# Nanobody variants against a HicA family toxin

The surface this nanobody covered was one face of a helix, the loop and strand that follow it, and the nearby N-terminus. It belongs to a bacterial addiction module toxin of the HicA family.

Target sequence: MAKKHPNKEIQNAIDYAVAKNWRIVDSGKSSHAWGRLKCPESSRMGCIISVWSTPRVPVNHARQIIRTVDKCTHS

Starting nanobody sequence: QVQLQESGGGLVQPGGSLRLSCAASGGTFDRYVMSWVRQAPGEGREWVSSIIWDTGKIFYADSVKGRFTIARDNVKNTLYLLMDSLKSDDTAVYYCAKGEIGYYGEYYQHWGQGTQVTVSS

Here is the predicted structure of the unmutated complex.
Amino acid sequence: MAKKHPNKEIQNAIDYAVAKNWRIVDSGKSSHAWGRLKCPESSRMGCIISVWSTPRVPVNHARQIIRTVDKCTHS
Amino acid sequence: QVQLQESGGGLVQPGGSLRLSCAASGGTFDRYVMSWVRQAPGEGREWVSSIIWDTGKIFYADSVKGRFTIARDNVKNTLYLLMDSLKSDDTAVYYCAKGEIGYYGEYYQHWGQGTQVTVSS
Repeated sequence: MAKKHPNKEIQNAIDYAVAKNWRIVDSGKSSHAWGRLKCPESSRMGCIISVWSTPRVPVNHARQIIRTVDKCTHS
Repeated sequence: QVQLQESGGGLVQPGGSLRLSCAASGGTFDRYVMSWVRQAPGEGREWVSSIIWDTGKIFYADSVKGRFTIARDNVKNTLYLLMDSLKSDDTAVYYCAKGEIGYYGEYYQHWGQGTQVTVSS
């Protein structure tokens, strides 16, 4: 089964990123991160944002994800 | 193996309507997103709209909100884009895309060959 974030606001932000062709990338070894989101640009120039498993203020983290996706000019 | 085949493009006057279809087959994973992406001559690809696999949640680019409607027929495994109030700026090749998410977080992007939409007076 595909991985989901336990927080609804963050999951909606992840869905928004994926809808705009951002990729979900596993966090690797970090236990703090749920995963990372990478923009459509596959080179070193692409945008990336970490998605935290238990952020201190989940709604603010979700808004940060959406803002990052909206500012990205790659497609 | 995922196969995507677009159809429904054509020449239409400003203010006109078209319905694009994308017949989809194959696929390995149950998490995915279906999208429409367009490319005008000499420009980069522009995301248009997406529908999310398990919730049916829909997103639109601001440039098409209120004019375009994305829909999916799960029985026919077909994605649609209903385009109303077409403008010359909407002239582009329209691609159907499927983004599959693997069990370990792998991302696989699949593209159709595109269908031409031309809005010209």

Residues are numbered sequentially along each chain, without an antibody numbering scheme. All structures and binding effects here are model predictions, and experiments might show something different. Each variant was made from the best design so far, called the working design, and compared with it.

## 1. Y107E

The Y107E variant's predicted affinity sank below that of the starting design. In CDR3, Y107 had rested against target R23. Glutamate might in principle pair with arginine, but the variant could not be placed reliably, suggesting that charge was no substitute for the ring.

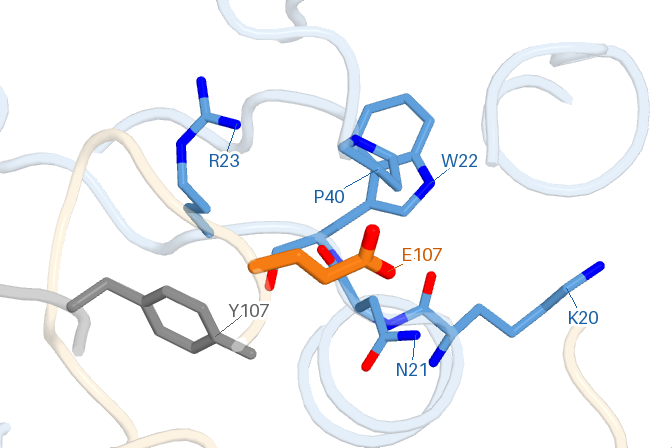
Y107E overlaid on the earlier pose near target N21 and R23, with the old side chain gray, the new one orange and target residues blue. These views use one predicted model apiece and draw its polar contacts as dashes; the text follows the consensus of the predictions, so the two can differ.

## 2. R31D

The R31D variant, also built from the start, was the weaker predicted binder. This CDR1 arginine had touched target A2 and hydrogen-bonded to the backbone of target K3. Aspartate is shorter and cannot donate such a bond, a plausible cause, though its position remained uncertain.

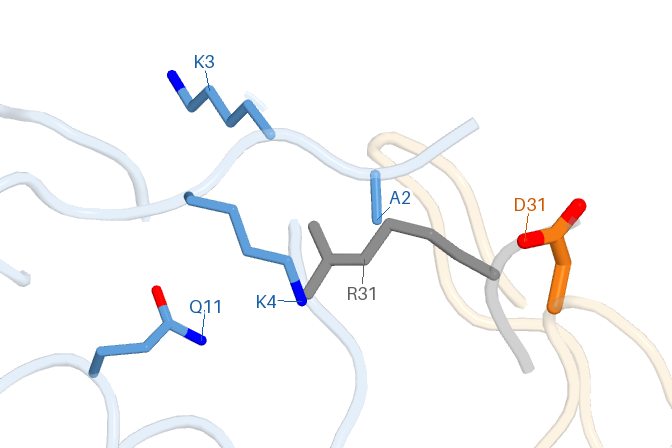
R31D beside target A2, K3 and K4.

## 3. V33F

The modelled complex bearing V33F was looser than the working design's. V33, in CDR1, had sat against target V18 on the helix. No dependable arrangement emerged with phenylalanine, which may have been too bulky for that space.

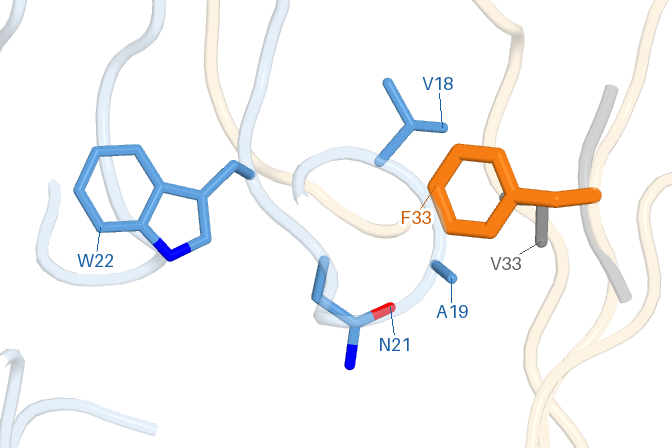
V33F overlaid on the earlier pose near target V18 and A19.

## 4. S35E

With S35E, predicted binding deteriorated. The CDR1 serine had only grazed target A19 and N21. The variant's binding mode was unresolved, but glutamate could have pushed a charge into a confined spot without a partner.

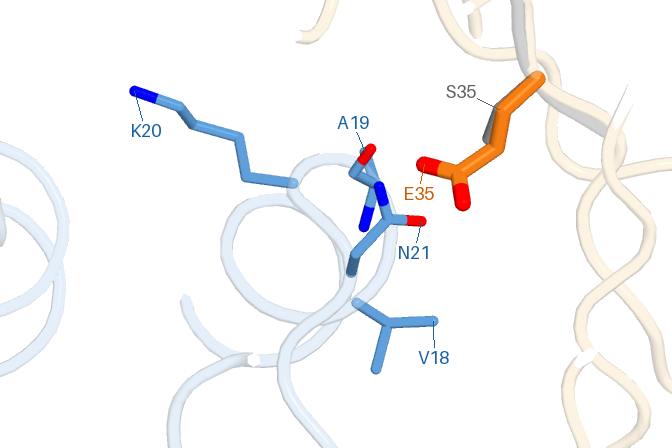
S35E overlaid on the earlier pose near target A19 and N21.

## 5. S35H

The S35H interface was predicted to bind worse. Histidine, like glutamate, gave no trustworthy placement beside target A19 and N21. The two differ chemically but both exceed serine in size, so limited room seemed the simplest explanation.

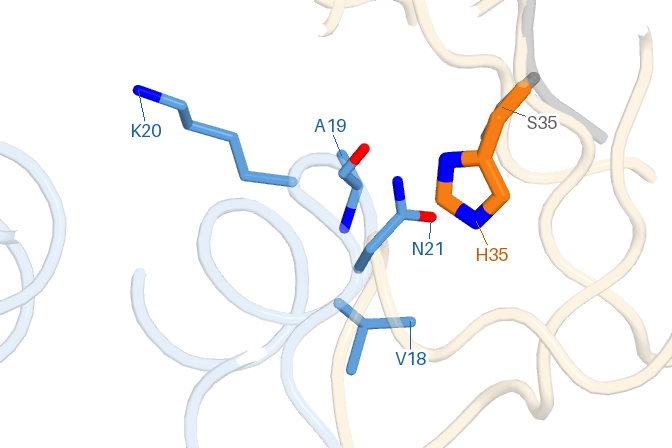
S35H overlaid on the earlier pose near target A19 and N21.

## 6. I52W

The I52W variant's predicted affinity rose above the working design's. In CDR2, isoleucine had leaned on target D15. Tryptophan kept that contact, reached target V18 and hydrogen-bonded to the D15 backbone, so its broad ring and NH donor probably both helped.

Its neighbours adjusted. Binder V33 shifted from target V18 to A19, binder W47 met target Y16, and binder K57 met target D15. Binder W47 and S50 gave up their hydrogen bonds to the target A19 backbone. I52W was carried forward.

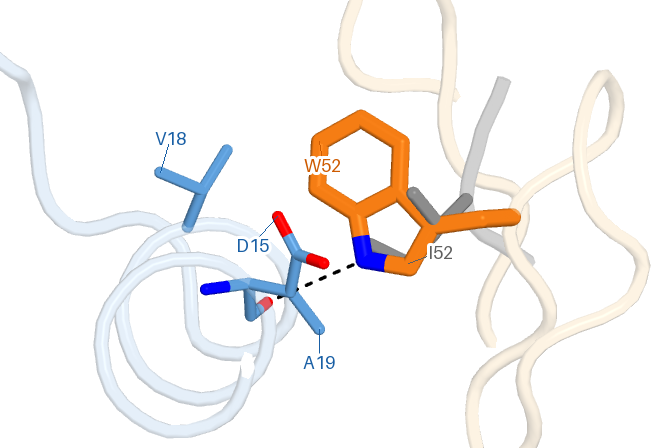
I52W beside target D15, V18 and A19.

## 7. F59L

Built on the new working design, F59L was by far the weaker predicted binder. The CDR2 ring had lain across target N12, D15 and Y16, spanning a helical turn. Leucine left the complex ill-defined, perhaps because a smaller, branched side chain could not cover that patch.

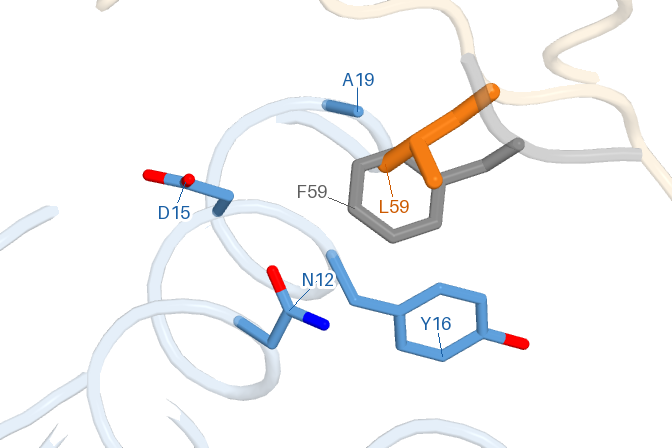
F59L beside target N12, D15 and Y16.

## 8. S50T and Y107F

The complex bearing S50T and Y107F was predicted to be much looser. S50 in CDR2 had brushed target A19, while binder Y107 by now lay against target N21 and hydrogen-bonded to it. An added methyl or a missing hydroxyl could have been responsible, but the changes came together and yielded no reliable structure.

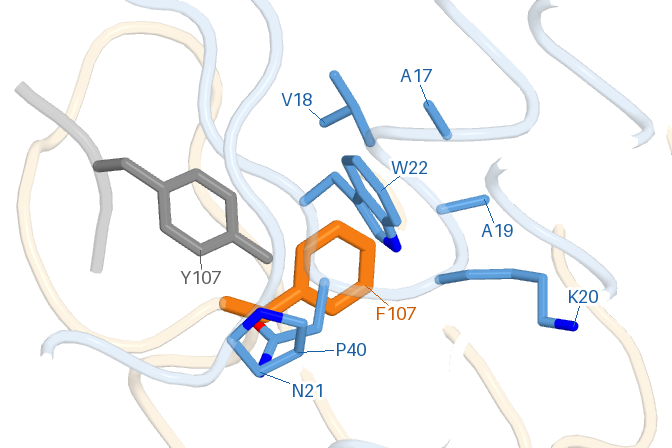
Y107F overlaid on the earlier pose near target K20, N21 and W22.

## 9. F59Q and Y107I

With F59Q and Y107I, computed binding deteriorated sharply. The binder lost the ring covering target N12, D15 and Y16, along with the tyrosine bonded to target N21, and found no convincing placement. The result agreed with F59L, although neither change was isolated.

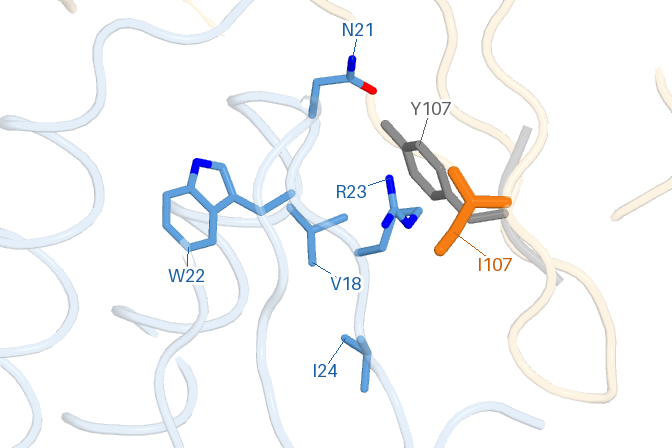
Y107I overlaid on the earlier pose near target N21 and R23.

## 10. W52I and Y107S

The interface with W52I and Y107S was predicted to bind worse. Serine kept contact with target N21, hydrogen-bonding to its side chain and backbone, but the restored isoleucine scarcely reached target D15 and A19. Binder W47 and S50 regained their bonds to the target A19 backbone, while W47 left target Y16 and binder K57 no longer lay against target D15. This looked like an undoing of I52W, though serine may have contributed.

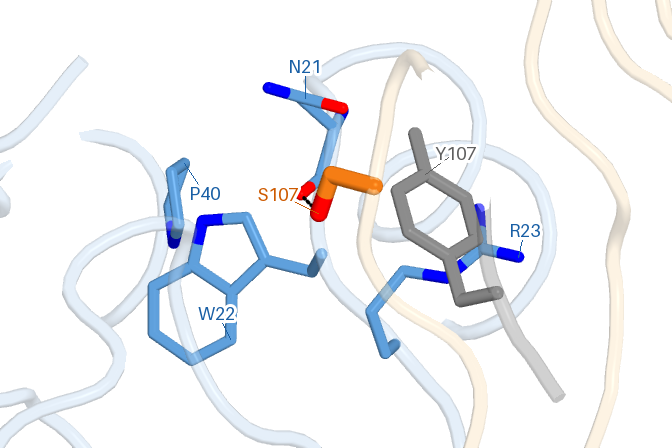
Y107S near target N21 and R23, with the old binder overlaid on the new pose.

## 11. G99T

The G99T variant's predicted affinity rose far above the working design's. This CDR3 glycine had made no lasting target contact, and threonine only skimmed target N21, too little to explain the gain. However, binder Y107 stopped leaning on N21 and gained a hydrogen bond to the target I24 backbone. A β-branched residue replacing flexible glycine may have steadied the loop against the strand. G99T was kept.

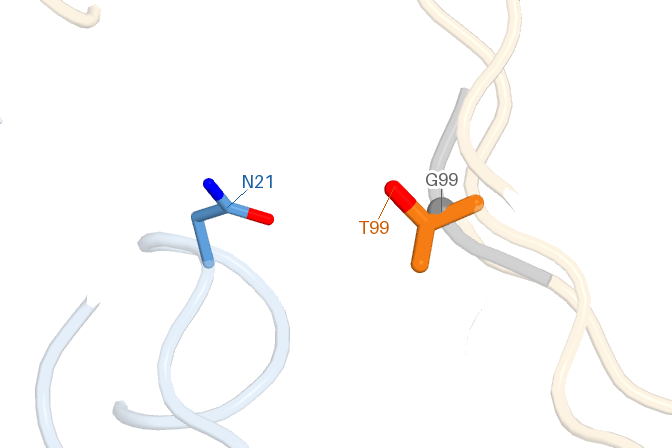
G99T beside target N21.

## 12. F59N

The F59N variant, built with W52 and T99 in place, was a much weaker predicted binder. Its geometry was uncertain, but small, polar asparagine presumably could not replace the flat surface that phenylalanine offered target N12, D15 and Y16.

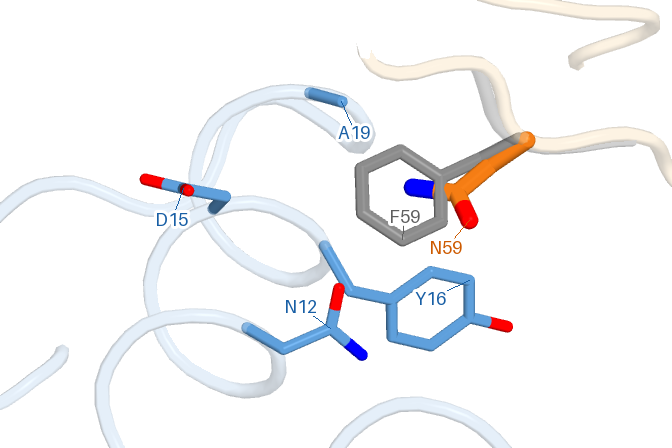
F59N overlaid on the earlier pose near target N12, D15 and Y16.

## 13. G105M and Q109H

The modelled complex bearing G105M and Q109H, both in CDR3, was tighter. Where glycine had offered no persistent contact, methionine reached target A2 and I24, nonpolar partners suited to its flexible, hydrophobic chain. Histidine lay against target N21 in place of glutamine's hydrogen bond, and binder T99 now bonded to N21. Their contributions could not be separated, and both changes joined the working design.

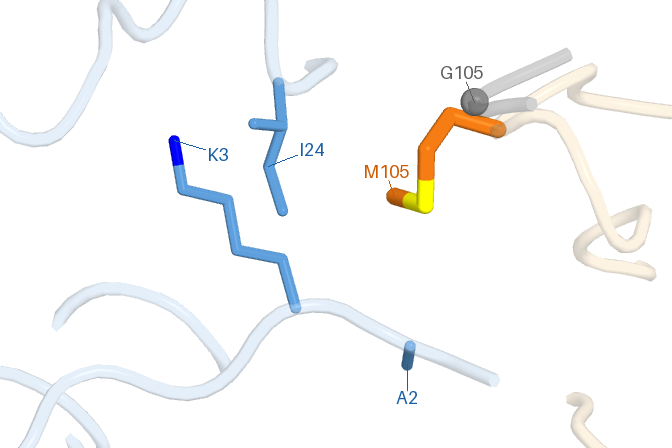
G105M beside target A2, K3 and I24.

## 14. S50K and F59W

With S50K and F59W, predicted binding deteriorated greatly. Binder S50 had lain just within reach of target A19, and binder F59 had covered target N12, D15 and Y16. Enlarging both may have crowded the helix, although no reliable complex was available to show it.

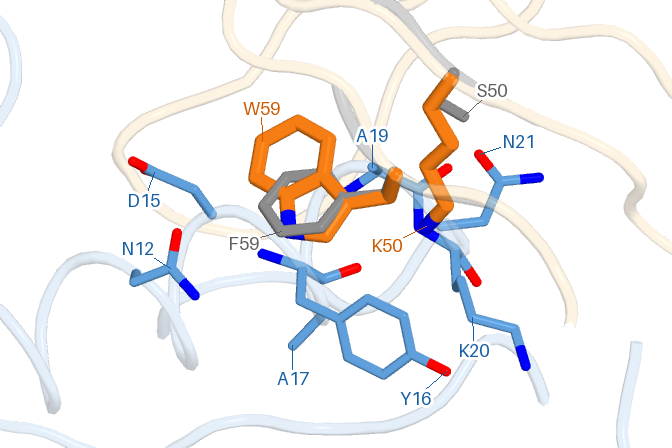
S50K and F59W overlaid on the earlier pose near target D15, Y16 and A19.

## 15. R31Y

The R31Y interface was predicted to bind far worse. In the working design, binder R31 now formed a salt bridge with target D15. The variant had no well-defined placement, and neutral tyrosine could not supply that charge pairing. Together with R31D, this suggested a preference for a long, positive side chain.

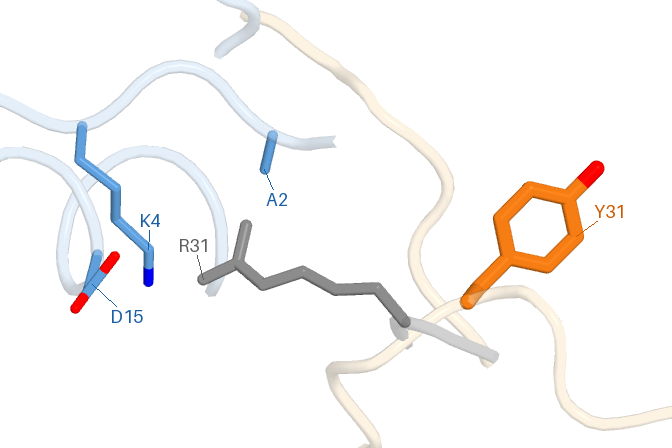
R31Y overlaid on the earlier pose near target A2, K4 and D15.

## 16. H109T

The H109T variant's predicted affinity sank far below the working design's. Threonine hydrogen-bonded to target N21 where the histidine ring had rested against it. Binder S50 closed on target A19 and bonded to its backbone, while binder R31 lost its salt bridge to target D15. The new hydrogen bonds apparently did not repay those losses.

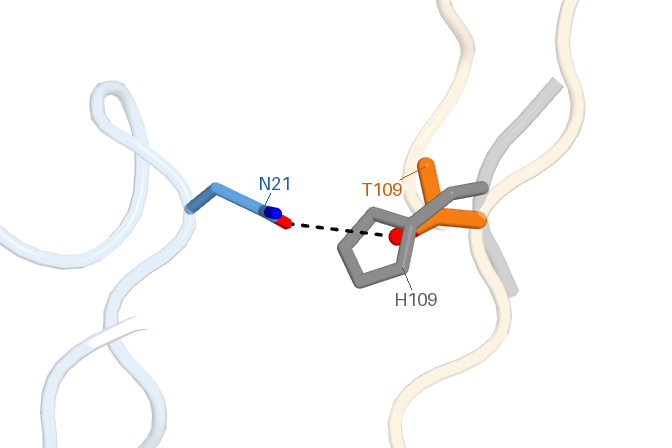
H109T beside target N21.

## 17. W52F and Y107I

The variant with W52F and Y107I was much the weaker predicted binder. Phenylalanine covered target D15, V18 and A19, and isoleucine still met target R23, but the hydrogen bonds to the target D15 and I24 backbones vanished with their donors. Binder T99 also lost its bond to target N21. Binder V33 left target A19 and binder W47 left target Y16, as W47 and S50 bonded to the A19 backbone again. Nonpolar contact alone seemed insufficient, though the blame could not be divided.

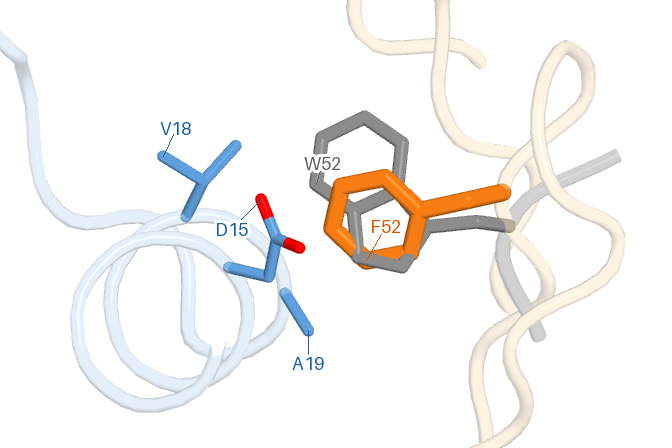
W52F beside target D15, V18 and A19.

## 18. F59W

The complex bearing F59W alone was predicted to be looser. Tryptophan kept target D15 and Y16 but exchanged N12 for A19. Binder S50 bonded to the target A19 backbone, and binder R31 lost its salt bridge to target D15, suggesting that the larger ring displaced the binder. The penalty was milder than in variant 14, implying that S50K had added harm there.

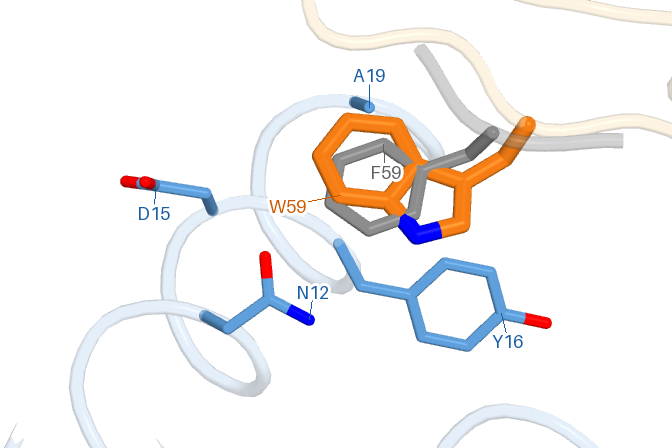
F59W beside target N12, D15, Y16 and A19.

## The overall best design and what the target favors

The best design was variant 13, carrying I52W, G99T, G105M and Q109H. It was predicted to bind far better than the start, with a confidently modelled interface.

Final sequence: QVQLQESGGGLVQPGGSLRLSCAASGGTFDRYVMSWVRQAPGEGREWVSSIWWDTGKIFYADSVKGRFTIARDNVKNTLYLLMDSLKSDDTAVYYCAKTEIGYYMEYYHHWGQGTQVTVSS

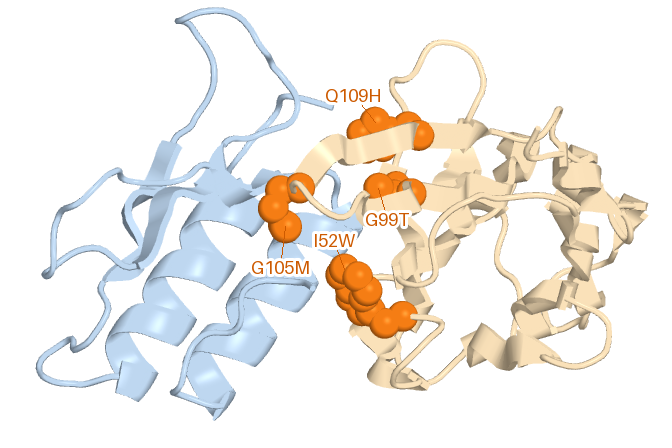
The final complex, with the target pale blue, the binder pale orange and side chains that differ from the start as orange spheres.

Along the helix, the predictions favored aromatic rings and positive charges around target D15. Binder W52 supplied both a broad surface and a backbone hydrogen bond, R31 and K57 formed salt bridges, and F59 outperformed smaller and larger replacements. Compact binder V33 suited target A19, while framework W47 covered target Y16 and K20.

Beyond the helix, they favored a CDR3 with T99 hydrogen-bonding to target N21 and the H109 ring resting against it. Hydrophobic M105 reached target A2 and I24, and Y107 offered a ring for target R23 and a hydroxyl for the I24 backbone.

The predictions argued against extra bulk at binder positions 33, 35 and probably 50, against removing the charge at 31, and against variants lacking the donor-bearing rings at 52 and 107. Nor did they reward every hydrogen bond: the one from binder S50 to the target A19 backbone returned only in variants with weaker predicted binding, each of which had lost an interaction with target D15.